# Fitting a helical minibinder to a HEPN domain-containing protein

How does a helix grip a surface that mixes oily side chains with exposed backbone? Nonpolar groups favor burial, but a buried amide gives up its water and needs another hydrogen-bond partner. That is the problem posed by this site on a HEPN domain-containing protein from Burkholderiaceae.

Target sequence: MFPLPLTKHLSDMLNAGFVRKTPFAANNAVQFRRNTASFLQAAKDDRHAPLVRYANAYEAVHALAVGFVYLYGLAPGGGDGHRVKVIGTLLDHLKPDLDLDDRSEIEYATRQRNQKIYESPAPPPSVKAVDDLIMSVSSVEALVKKRYAVWYALSVDKS

Our starting minibinder, 84 residues long, faces the site with its second and third helices: MSLKEQLEELEKLIDELEELLDKSDDEDSDEKIEELMNKIFIIMFSLEQNGVEENPELKKILDKNIDRFVKLFERYQDRKERRQ

The predicted pose of the binder on its target:
């Protein structure tokens, strides 16, 4: 049984195989939120090269999107493009409130990550590009926290 | 099930969770505790998504029970960590 009724977007994702049903455990939901926080903390650590920081900011929004679908009893499916689809589903869900500039920053980061799979090495991102992505991911997380306050209430930040 | 009925079920499950945590520190109860925590989280999540926030009295009841559950969840996590 799904924890919540699936939205149309999530049902379409399930039917297309981009997500799959998974058993729900409250501890796992907390862990996805903790993973998001850890990646953001690492992205904000200016002791690391901009490339590493940018990658961590991207991994934060990916972990957030994985945690988001997990609240509905879903996990990413196998196959190409599941990261893009899972992140896109989160951004689509936030549409009425999500700033288009923030959406664009995250979609650009997703494309940059995919290009590194094909054509590496790419030039490192600027510090400004890192900071912009961190701000956009943080804005998305603020929207998620507003809609899913129970999810965020269960966490004690131990890092 | 109505929002009021869901809140009543939530409170019963939180009472049961508290009772289980009070009775035993043994690993034997961990599976039942975790099953209860999963059910409680799902009901709280459902209440939040189904418009409890549009009724201030029901939101107060939900918020009170969220606070109760958070404390019990943390109490359980702490006891598991102490076993390691």
């Amino acid at each position: 049984m799904f924890p919540l009724p699936l939205t149309k977007h999530l049902s379409d994702m399930l039917n297309a195989g981009f997500v799959r049903k998974t058993p729900f455990a409250a501890n796992n939901a907390v862990q996805f939120r903790r993973n998001t926080a850890s990646f953001l903390q690492a992205a904000k650590d200016d002791r690391h090269a901009p490339l590493v920081r940018y990658a961590n900011a991207y991994e934060a929004v990916h972990a957030l999107a994985v945690g988001f679908v997990y609240l509905y009893g879903l996990a990413p499916g196998g196959g190409d493009g599941h990261r893009v689809k899972v992140i896109g589903t989160l951004l689509d869900h936030l549409k009425p409130d999500l700033d288009l500039d923030d959406r664009s920053e995250i979609e650009y980061a997703t494309r940059q990550r995919n290009q590194k799979i094909y054509e590496s090495p790419a030039p490192p991102p600027s510090v400004k590009a890192v900071d912009d992505l961190i701000m956009s991911v943080s804005s998305v997380e603020a929207l998620v926290k507003k809609r899913y306050a129970v999810w965020y209430a269960l966490s004690v930040d131990k890092s | 099930m109505s929002l009021k009925e869901q809140l009543e079920e939530l409170e019963k499950l939180i009472d049961e969770l508290e009772e289980l945590l009070d009775k035993s520190d043994d690993e034997d109860s961990d599976e039942k505790i975790e099953e209860l925590m999963n059910k409680i989280f799902i009901i709280m999540f459902s209440l939040e998504q189904n418009g409890v926030e549009e009724n201030p009295e029901l939101k107060k009841i939900l918020d009170k029970n969220i606070d109760r559950f958070v404390k019990l969840f943390e109490r359980y996590q702490d006891r598991k960590e102490r076993r390691q």

Every structure and every shift in binding here comes from computation, not experiment. Each mutant is compared with the parent, the best design so far, and substitutions always belong to the binder.

## Q49F + V70P

Problem: In helix 2, Q49 touches the target's L4 and Y148 and hydrogen-bonds to its R147 backbone. In helix 3, V70 meets target A153. Might Q49F + V70P be expected to bind more poorly?

Solution: Yes, much poorer binding is expected. F49 only grazes the target's Y72, H93 and Y148, while P70 contacts its A153 and L154. Phenylalanine cannot keep the hydrogen bond, and proline probably strains the helix; either could be responsible.

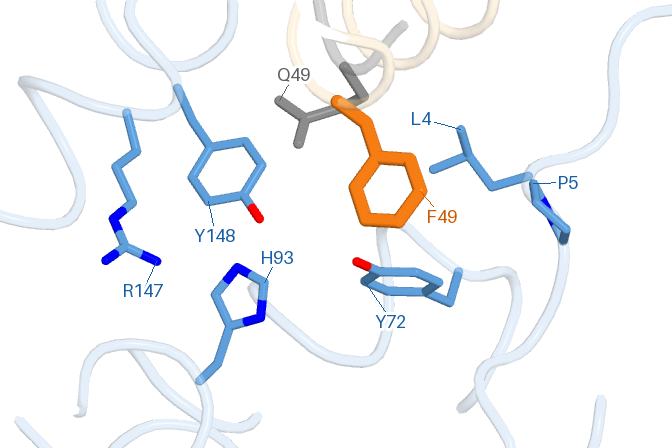
Q49F, with the old side chain in gray, the new in orange, and target residues including L4, R147 and Y148 in blue. In every panel, a dashed line is a polar contact in that particular model; the text goes by what most predictions agree on, which may be fewer bonds.

## E74G + E81R

Problem: In helix 3, E74 rests against target V156, and E81 forms a salt bridge with target K158. I'm curious whether you expect E74G + E81R to hold the target more firmly than the parent does.

Solution: No, about as firmly, by prediction. Neither new residue keeps a lasting contact, which suggests that these peripheral interactions contribute little. The parent stays.

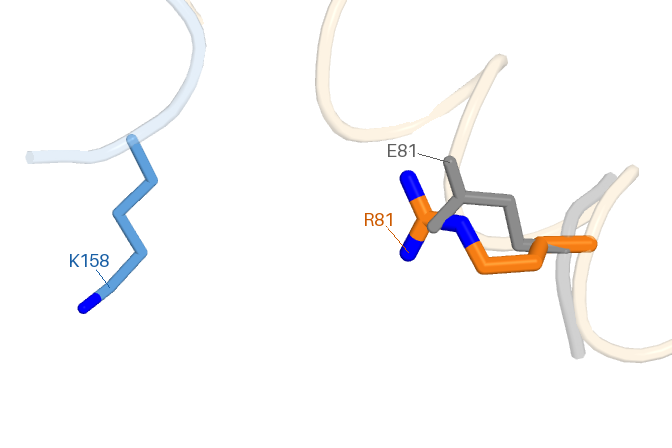
E81R beside target K158.

## E48D + I66Q

Problem: E48 in helix 2 lies along the target's Y148, A149 and V150, hydrogen-bonding to the backbone of the latter two. I66 in helix 3 also touches V150. Tell me whether E48D + I66Q affects binding.

Solution: It seems to: predicted binding weakens sharply. D48 keeps only target V150, with no hydrogen bonds, and Q66 shifts to target A153. Aspartate is probably too short to reach the backbone, though I66Q may share the blame.

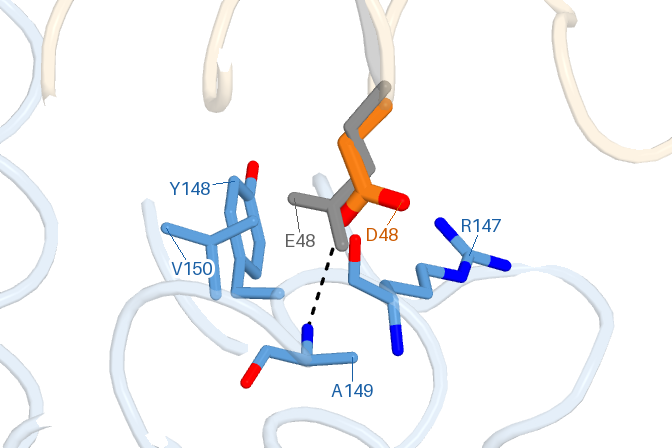
E48D with the target stretch from R147 to V150.

## F45L + F73Y

Problem: F45 in helix 2 sits against the target's L4, L71 and Y148, and F73 in helix 3 against its V30 and L154. Might F45L + F73Y be expected to bind more poorly?

Solution: No; it is predicted to bind better, and becomes the parent. L45 keeps the old partners and adds target V150. Y73 trades target V30 for a hydrogen bond to target N27, retaining L154, and the binder's F41 gains target A29. Both the more adaptable leucine and the added hydroxyl may help.

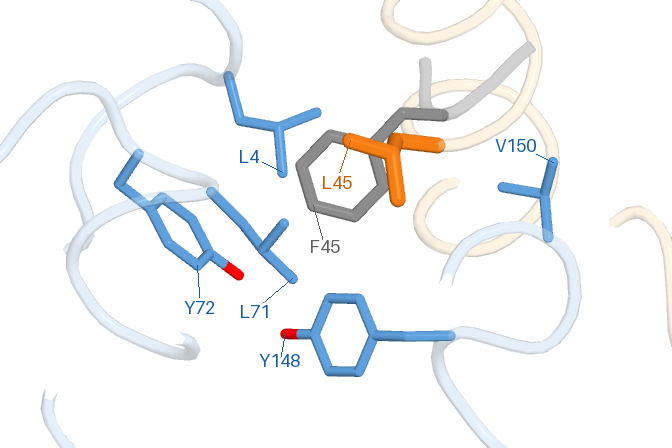
F45L among target L4, L71, Y148 and V150.

## I66T + K80Q

Problem: In helix 3, I66 leans on target V150, while K80 has no regular partner. Do you expect I66T + K80Q to leave the target more firmly bound than the new parent does?

Solution: No, the modelled grip is about the same. T66 just brushes target A153, Q80 stays free, and the binder's L45 loses target L71. The isoleucine's contact appears dispensable, but we keep the parent.

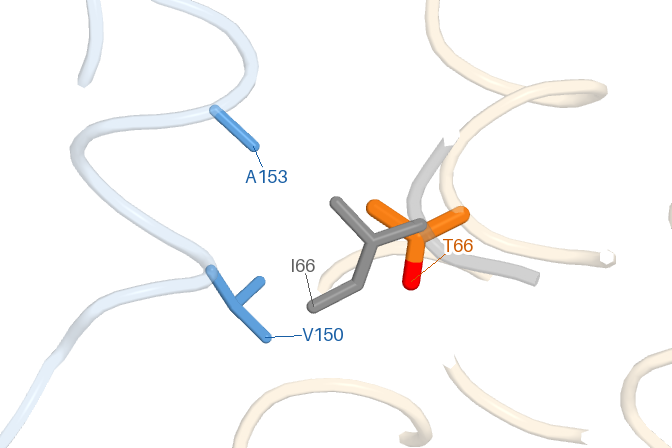
I66T near target V150 and A153.

## F41I + E48V

Problem: F41 in helix 2 nestles among the target's F24, A26, A29, L71, V150, W151 and L154, while E48 bonds to its A149 and V150 backbone. Tell me whether F41I + E48V affects binding.

Solution: It seems to: computed binding is far weaker. No reliable bound arrangement emerges, so there are no new contacts to read. Isoleucine plausibly underfills the ring's pocket, and valine's side chain cannot hydrogen-bond.

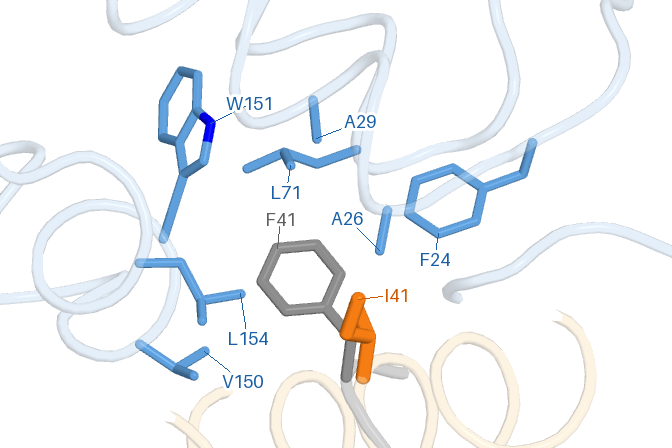
F41I laid onto the parent's pose, amid target F24, W151 and L154.

## E34N + I66W

Problem: E34 in helix 2 skims target N27, and I66 contacts target V150. Might E34N + I66W be expected to bind more poorly?

Solution: Yes, far poorer binding is expected. N34 still only skims N27. W66 spreads across the target's A149, V150 and A153, and the binder's L45 loses target L71. Although tryptophan touches more, its bulk may keep the helices from seating properly.

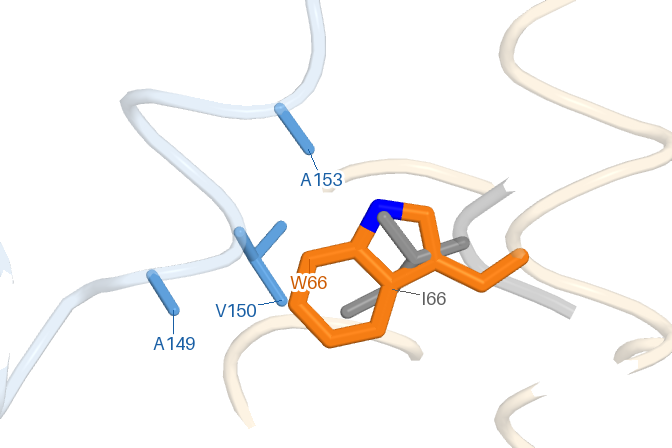
I66W with target A149, V150 and A153.

## F41W + F69L

Problem: F41 occupies the nonpolar pocket around the target's F24 and W151, and F69 in helix 3 touches its L154. I would appreciate your insight: is F41W + F69L predicted to hold the target more firmly?

Solution: No, much less firmly in the prediction, and the binder cannot be placed with confidence. Perhaps the pocket fits a phenyl ring too closely to accept an indole, although F69L could also contribute.

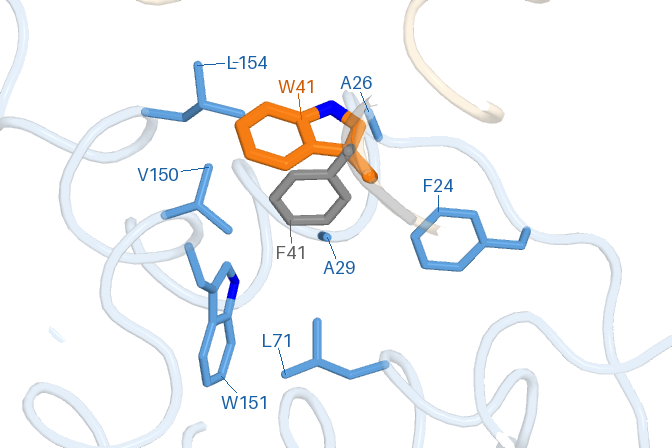
F41W overlaid on the parent's pose, with target F24, V150 and W151.

## E48I + V70L

Problem: E48 hydrogen-bonds to the target's A149 and V150 backbone, and V70 meets its A153 and L154. Tell me whether E48I + V70L affects binding.

Solution: It seems to: predicted binding falls steeply. I48 still touches A149 and V150 but bonds to neither, and L70 keeps only L154. The binder's F41, L45 and Y73 also lose contacts. Covering backbone without satisfying it is a likely cost, consistent with the mutants carrying D48 and V48.

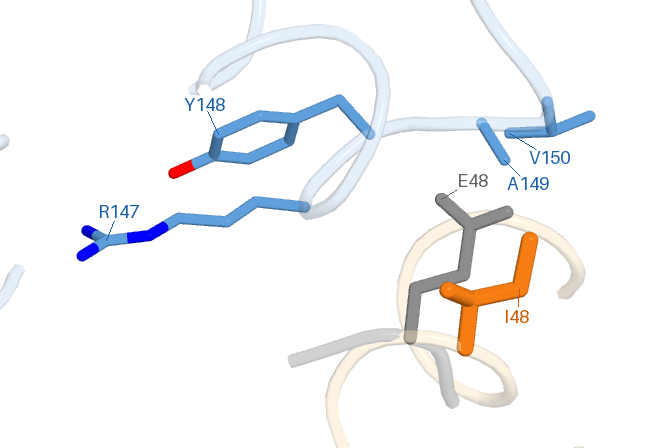
E48I alongside target Y148, A149 and V150.

## N38T + F69N

Problem: N38 in helix 2 touches the target's A25 and hydrogen-bonds to its A26 backbone; F69 rests on target L154. Might N38T + F69N be expected to bind more poorly?

Solution: Yes, much poorer binding is expected, with no trustworthy placement. Threonine may fall short of the backbone, and asparagine is presumably a poor neighbor for leucine. We cannot separate the effects.

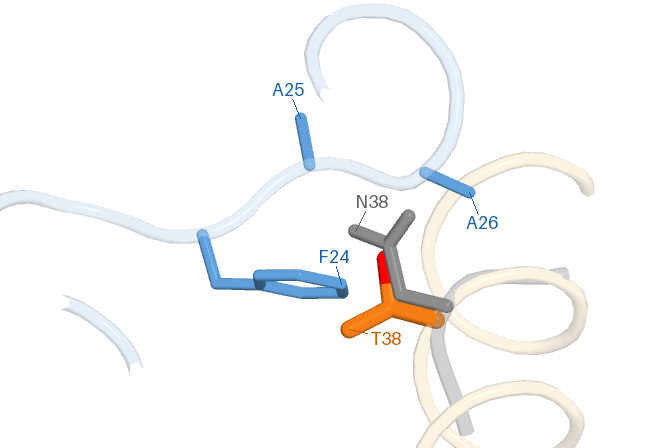
N38T superimposed on the parent's pose, near target F24, A25 and A26.

## E34N + Q77E

Problem: E34 lightly contacts target N27, to which Q77 in helix 3 hydrogen-bonds. I'm curious whether you predict a firmer hold for E34N + Q77E.

Solution: The predicted hold is about the same, so the parent stays. N34 takes over bonding to N27, while E77 and the binder's D78 form salt bridges with the target's R34 and K158, respectively. The binder's F41 and L45 lose some packing, perhaps offsetting those gains. Tolerance of E34N here points toward I66W as the earlier liability.

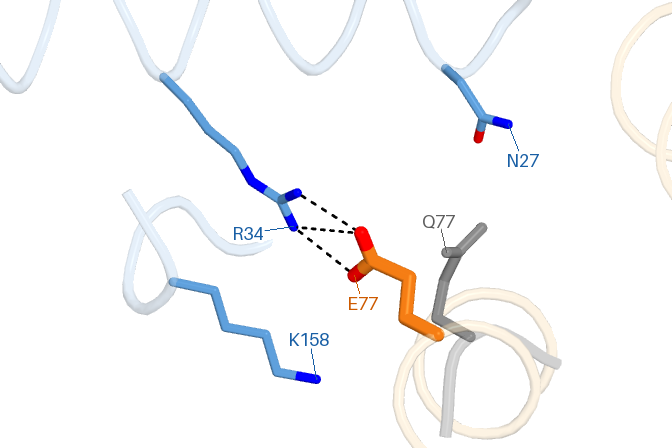
Q77E with target N27, R34 and K158.

## M44L + K80Q

Problem: M44 in helix 2 lies against target V150, and K80 makes no lasting contact. Tell me whether M44L + K80Q affects binding.

Solution: It doesn't appear to: computed binding is similar, and the parent stands. L44 keeps V150, Q80 remains unengaged, and the binder's D78 pairs with target K158. Either nonpolar side chain seems adequate at position 44.

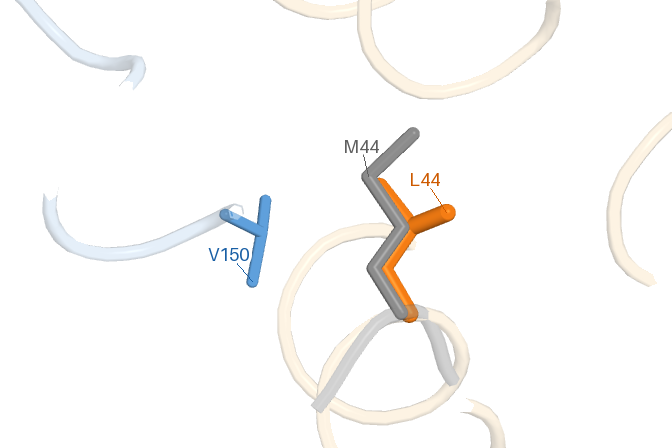
M44L next to target V150.

## S2T + S46Q

Problem: S2, in the binder's opening loop, has no steady partner, and S46 in helix 2 scarcely reaches target L4. Might S2T + S46Q be expected to bind more poorly?

Solution: No; better binding is predicted, and this mutant becomes the parent. Q46 hydrogen-bonds to the target's P3 backbone, and D78 pairs with its K158, although F41 and L45 lose target L71 and L45 also loses target L4. Since T2 stays unengaged, glutamine's longer reach is the likelier explanation, though it is not tested alone.

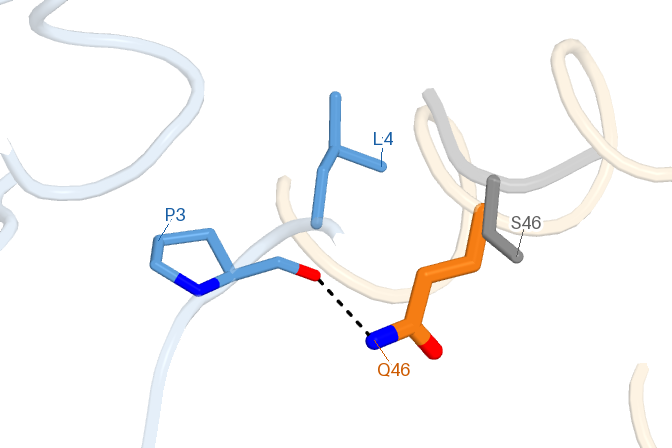
S46Q beside target P3 and L4.

## E34R + L45V

Problem: E34 grazes target N27, and L45 now rests on target V150. Would you expect E34R + L45V to hold the target more firmly than this parent does?

Solution: No, the modelled hold is far weaker. R34 finds no stable partner, yet V45 touches the target's L4, Y148 and V150, and the binder's F41 and I66 gain packing. The contacts do not explain this loss.

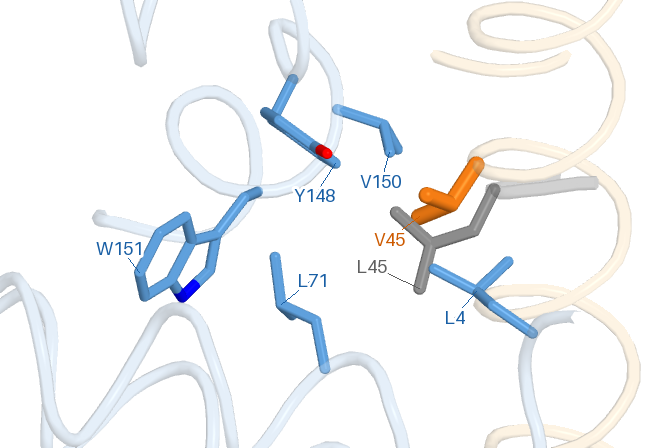
L45V among target L4, Y148 and V150.

## E31A + N38D

Problem: E31 in helix 2 has no persistent contact, whereas N38 touches the target's A25 and bonds to its A26 backbone. Tell me whether E31A + N38D affects binding.

Solution: It doesn't appear to in the prediction. A31 stays free, and D38 preserves both interactions. Aspartate shares asparagine's length and can likewise accept a hydrogen bond, which is probably what matters.

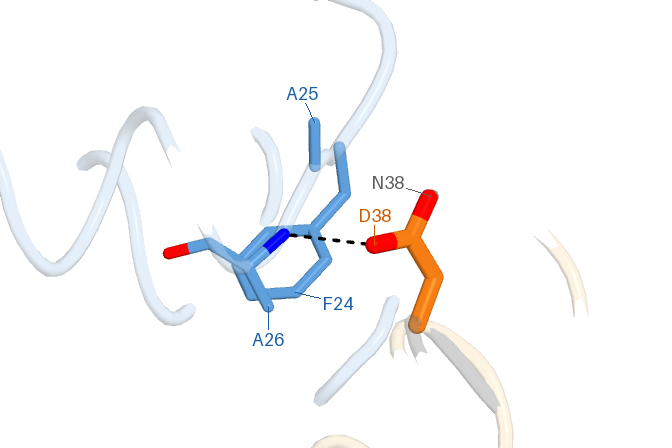
N38D with target F24, A25 and A26.

## D28S + N38D

Problem: The parent still has N38 at the target's A25 and A26, while D28 in helix 2 lacks a regular partner. Might D28S + N38D be expected to bind more poorly?

Solution: No; similar binding is expected, and neither substitution is kept. S28 makes no lasting contact, and D38 again bonds to the A26 backbone, supporting the idea that shape outweighs charge here.

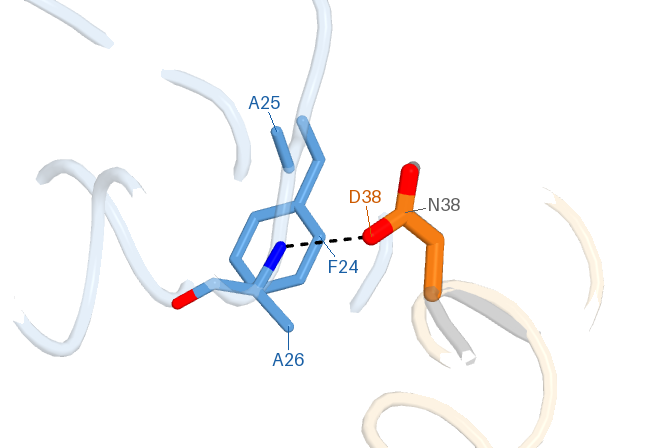
N38D facing the target segment from F24 to A26.

## N38M + F41L

Problem: N38 bonds to the target's A26 backbone, one helical turn from F41 in the pocket lined by target F24, W151 and L154. I'm curious whether you expect N38M + F41L to grip more firmly.

Solution: No, the predicted grip is far looser, and no dependable pose is found. Methionine lacks the hydrogen-bonding oxygen and leucine the broad, flat ring, so neighboring anchors may fail together.

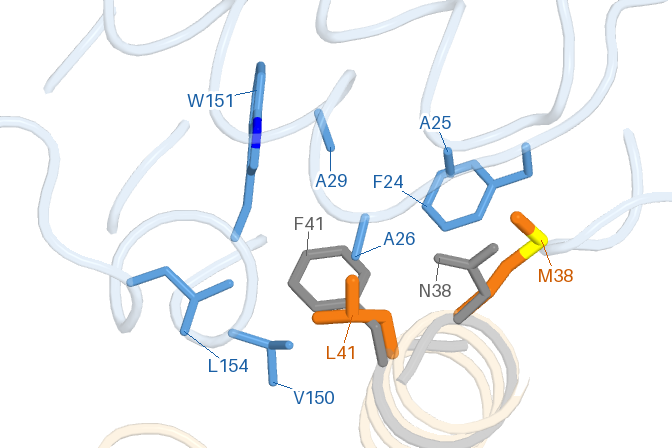
N38M + F41L laid onto the parent's pose, with target F24, A26, W151 and L154.

## Q46N + E81I

Problem: Q46 bonds to the target's P3 backbone, and E81 pairs with its K158. Tell me whether Q46N + E81I affects binding.

Solution: It doesn't appear to: predicted binding is about level, and the parent stays. N46 keeps the bond, I81 loses the salt bridge, and L45 regains target L4. Either amide apparently reaches, and the charge at position 81 again looks optional.

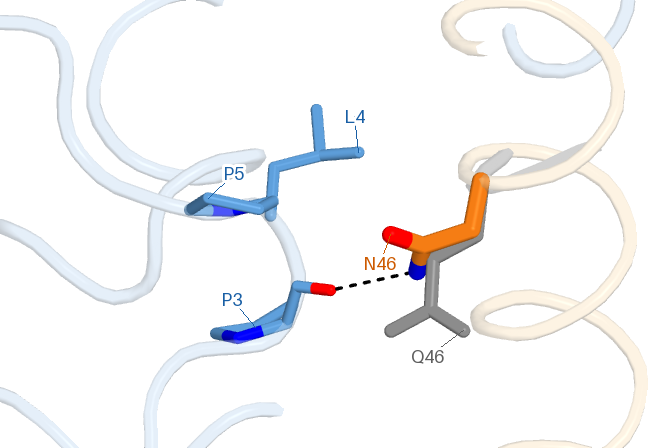
Q46N near target P3, L4 and P5.

## What this target asks of a binder

The best design carries S2T + F45L + S46Q + F73Y and is predicted to bind far better than the start, with a confidently modelled interface: MTLKEQLEELEKLIDELEELLDKSDDEDSDEKIEELMNKIFIIMLQLEQNGVEENPELKKILDKNIDRFVKLYERYQDRKERRQ

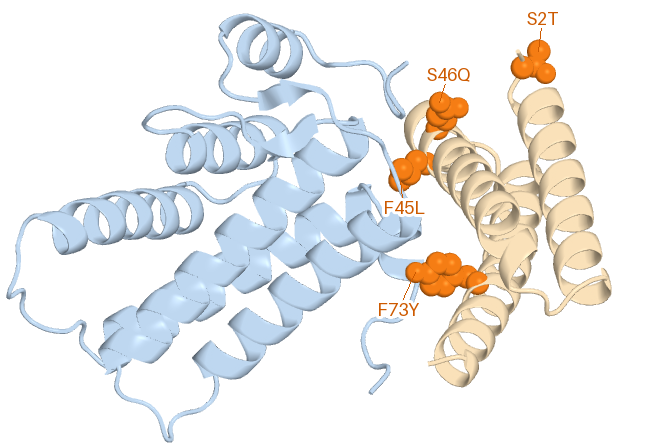
The final complex, with the target in pale blue, the binder in pale orange, and side chains that differ from the start as orange spheres.

The predictions favor a nonpolar center on helix 2: phenylalanine at 41 in the target's F24 and W151 pocket, I42 against its P3 and F24, methionine or leucine at 44, and leucine at 45. Around that center they favor polar side chains that reach target backbone: asparagine or aspartate at 38, glutamine or asparagine at 46, glutamate at 48 and glutamine at 49. On helix 3, F69, V70 and Y73 cover target L154, with the tyrosine also bonding to target N27. Salt bridges to target K158 seem to matter little.

Because substitutions come in pairs, individual blame remains an inference. Still, the predictions argue against resizing F41, removing the backbone hydrogen bonds at 38, 48 or 49, putting tryptophan at 66, or interrupting helix 3 with proline.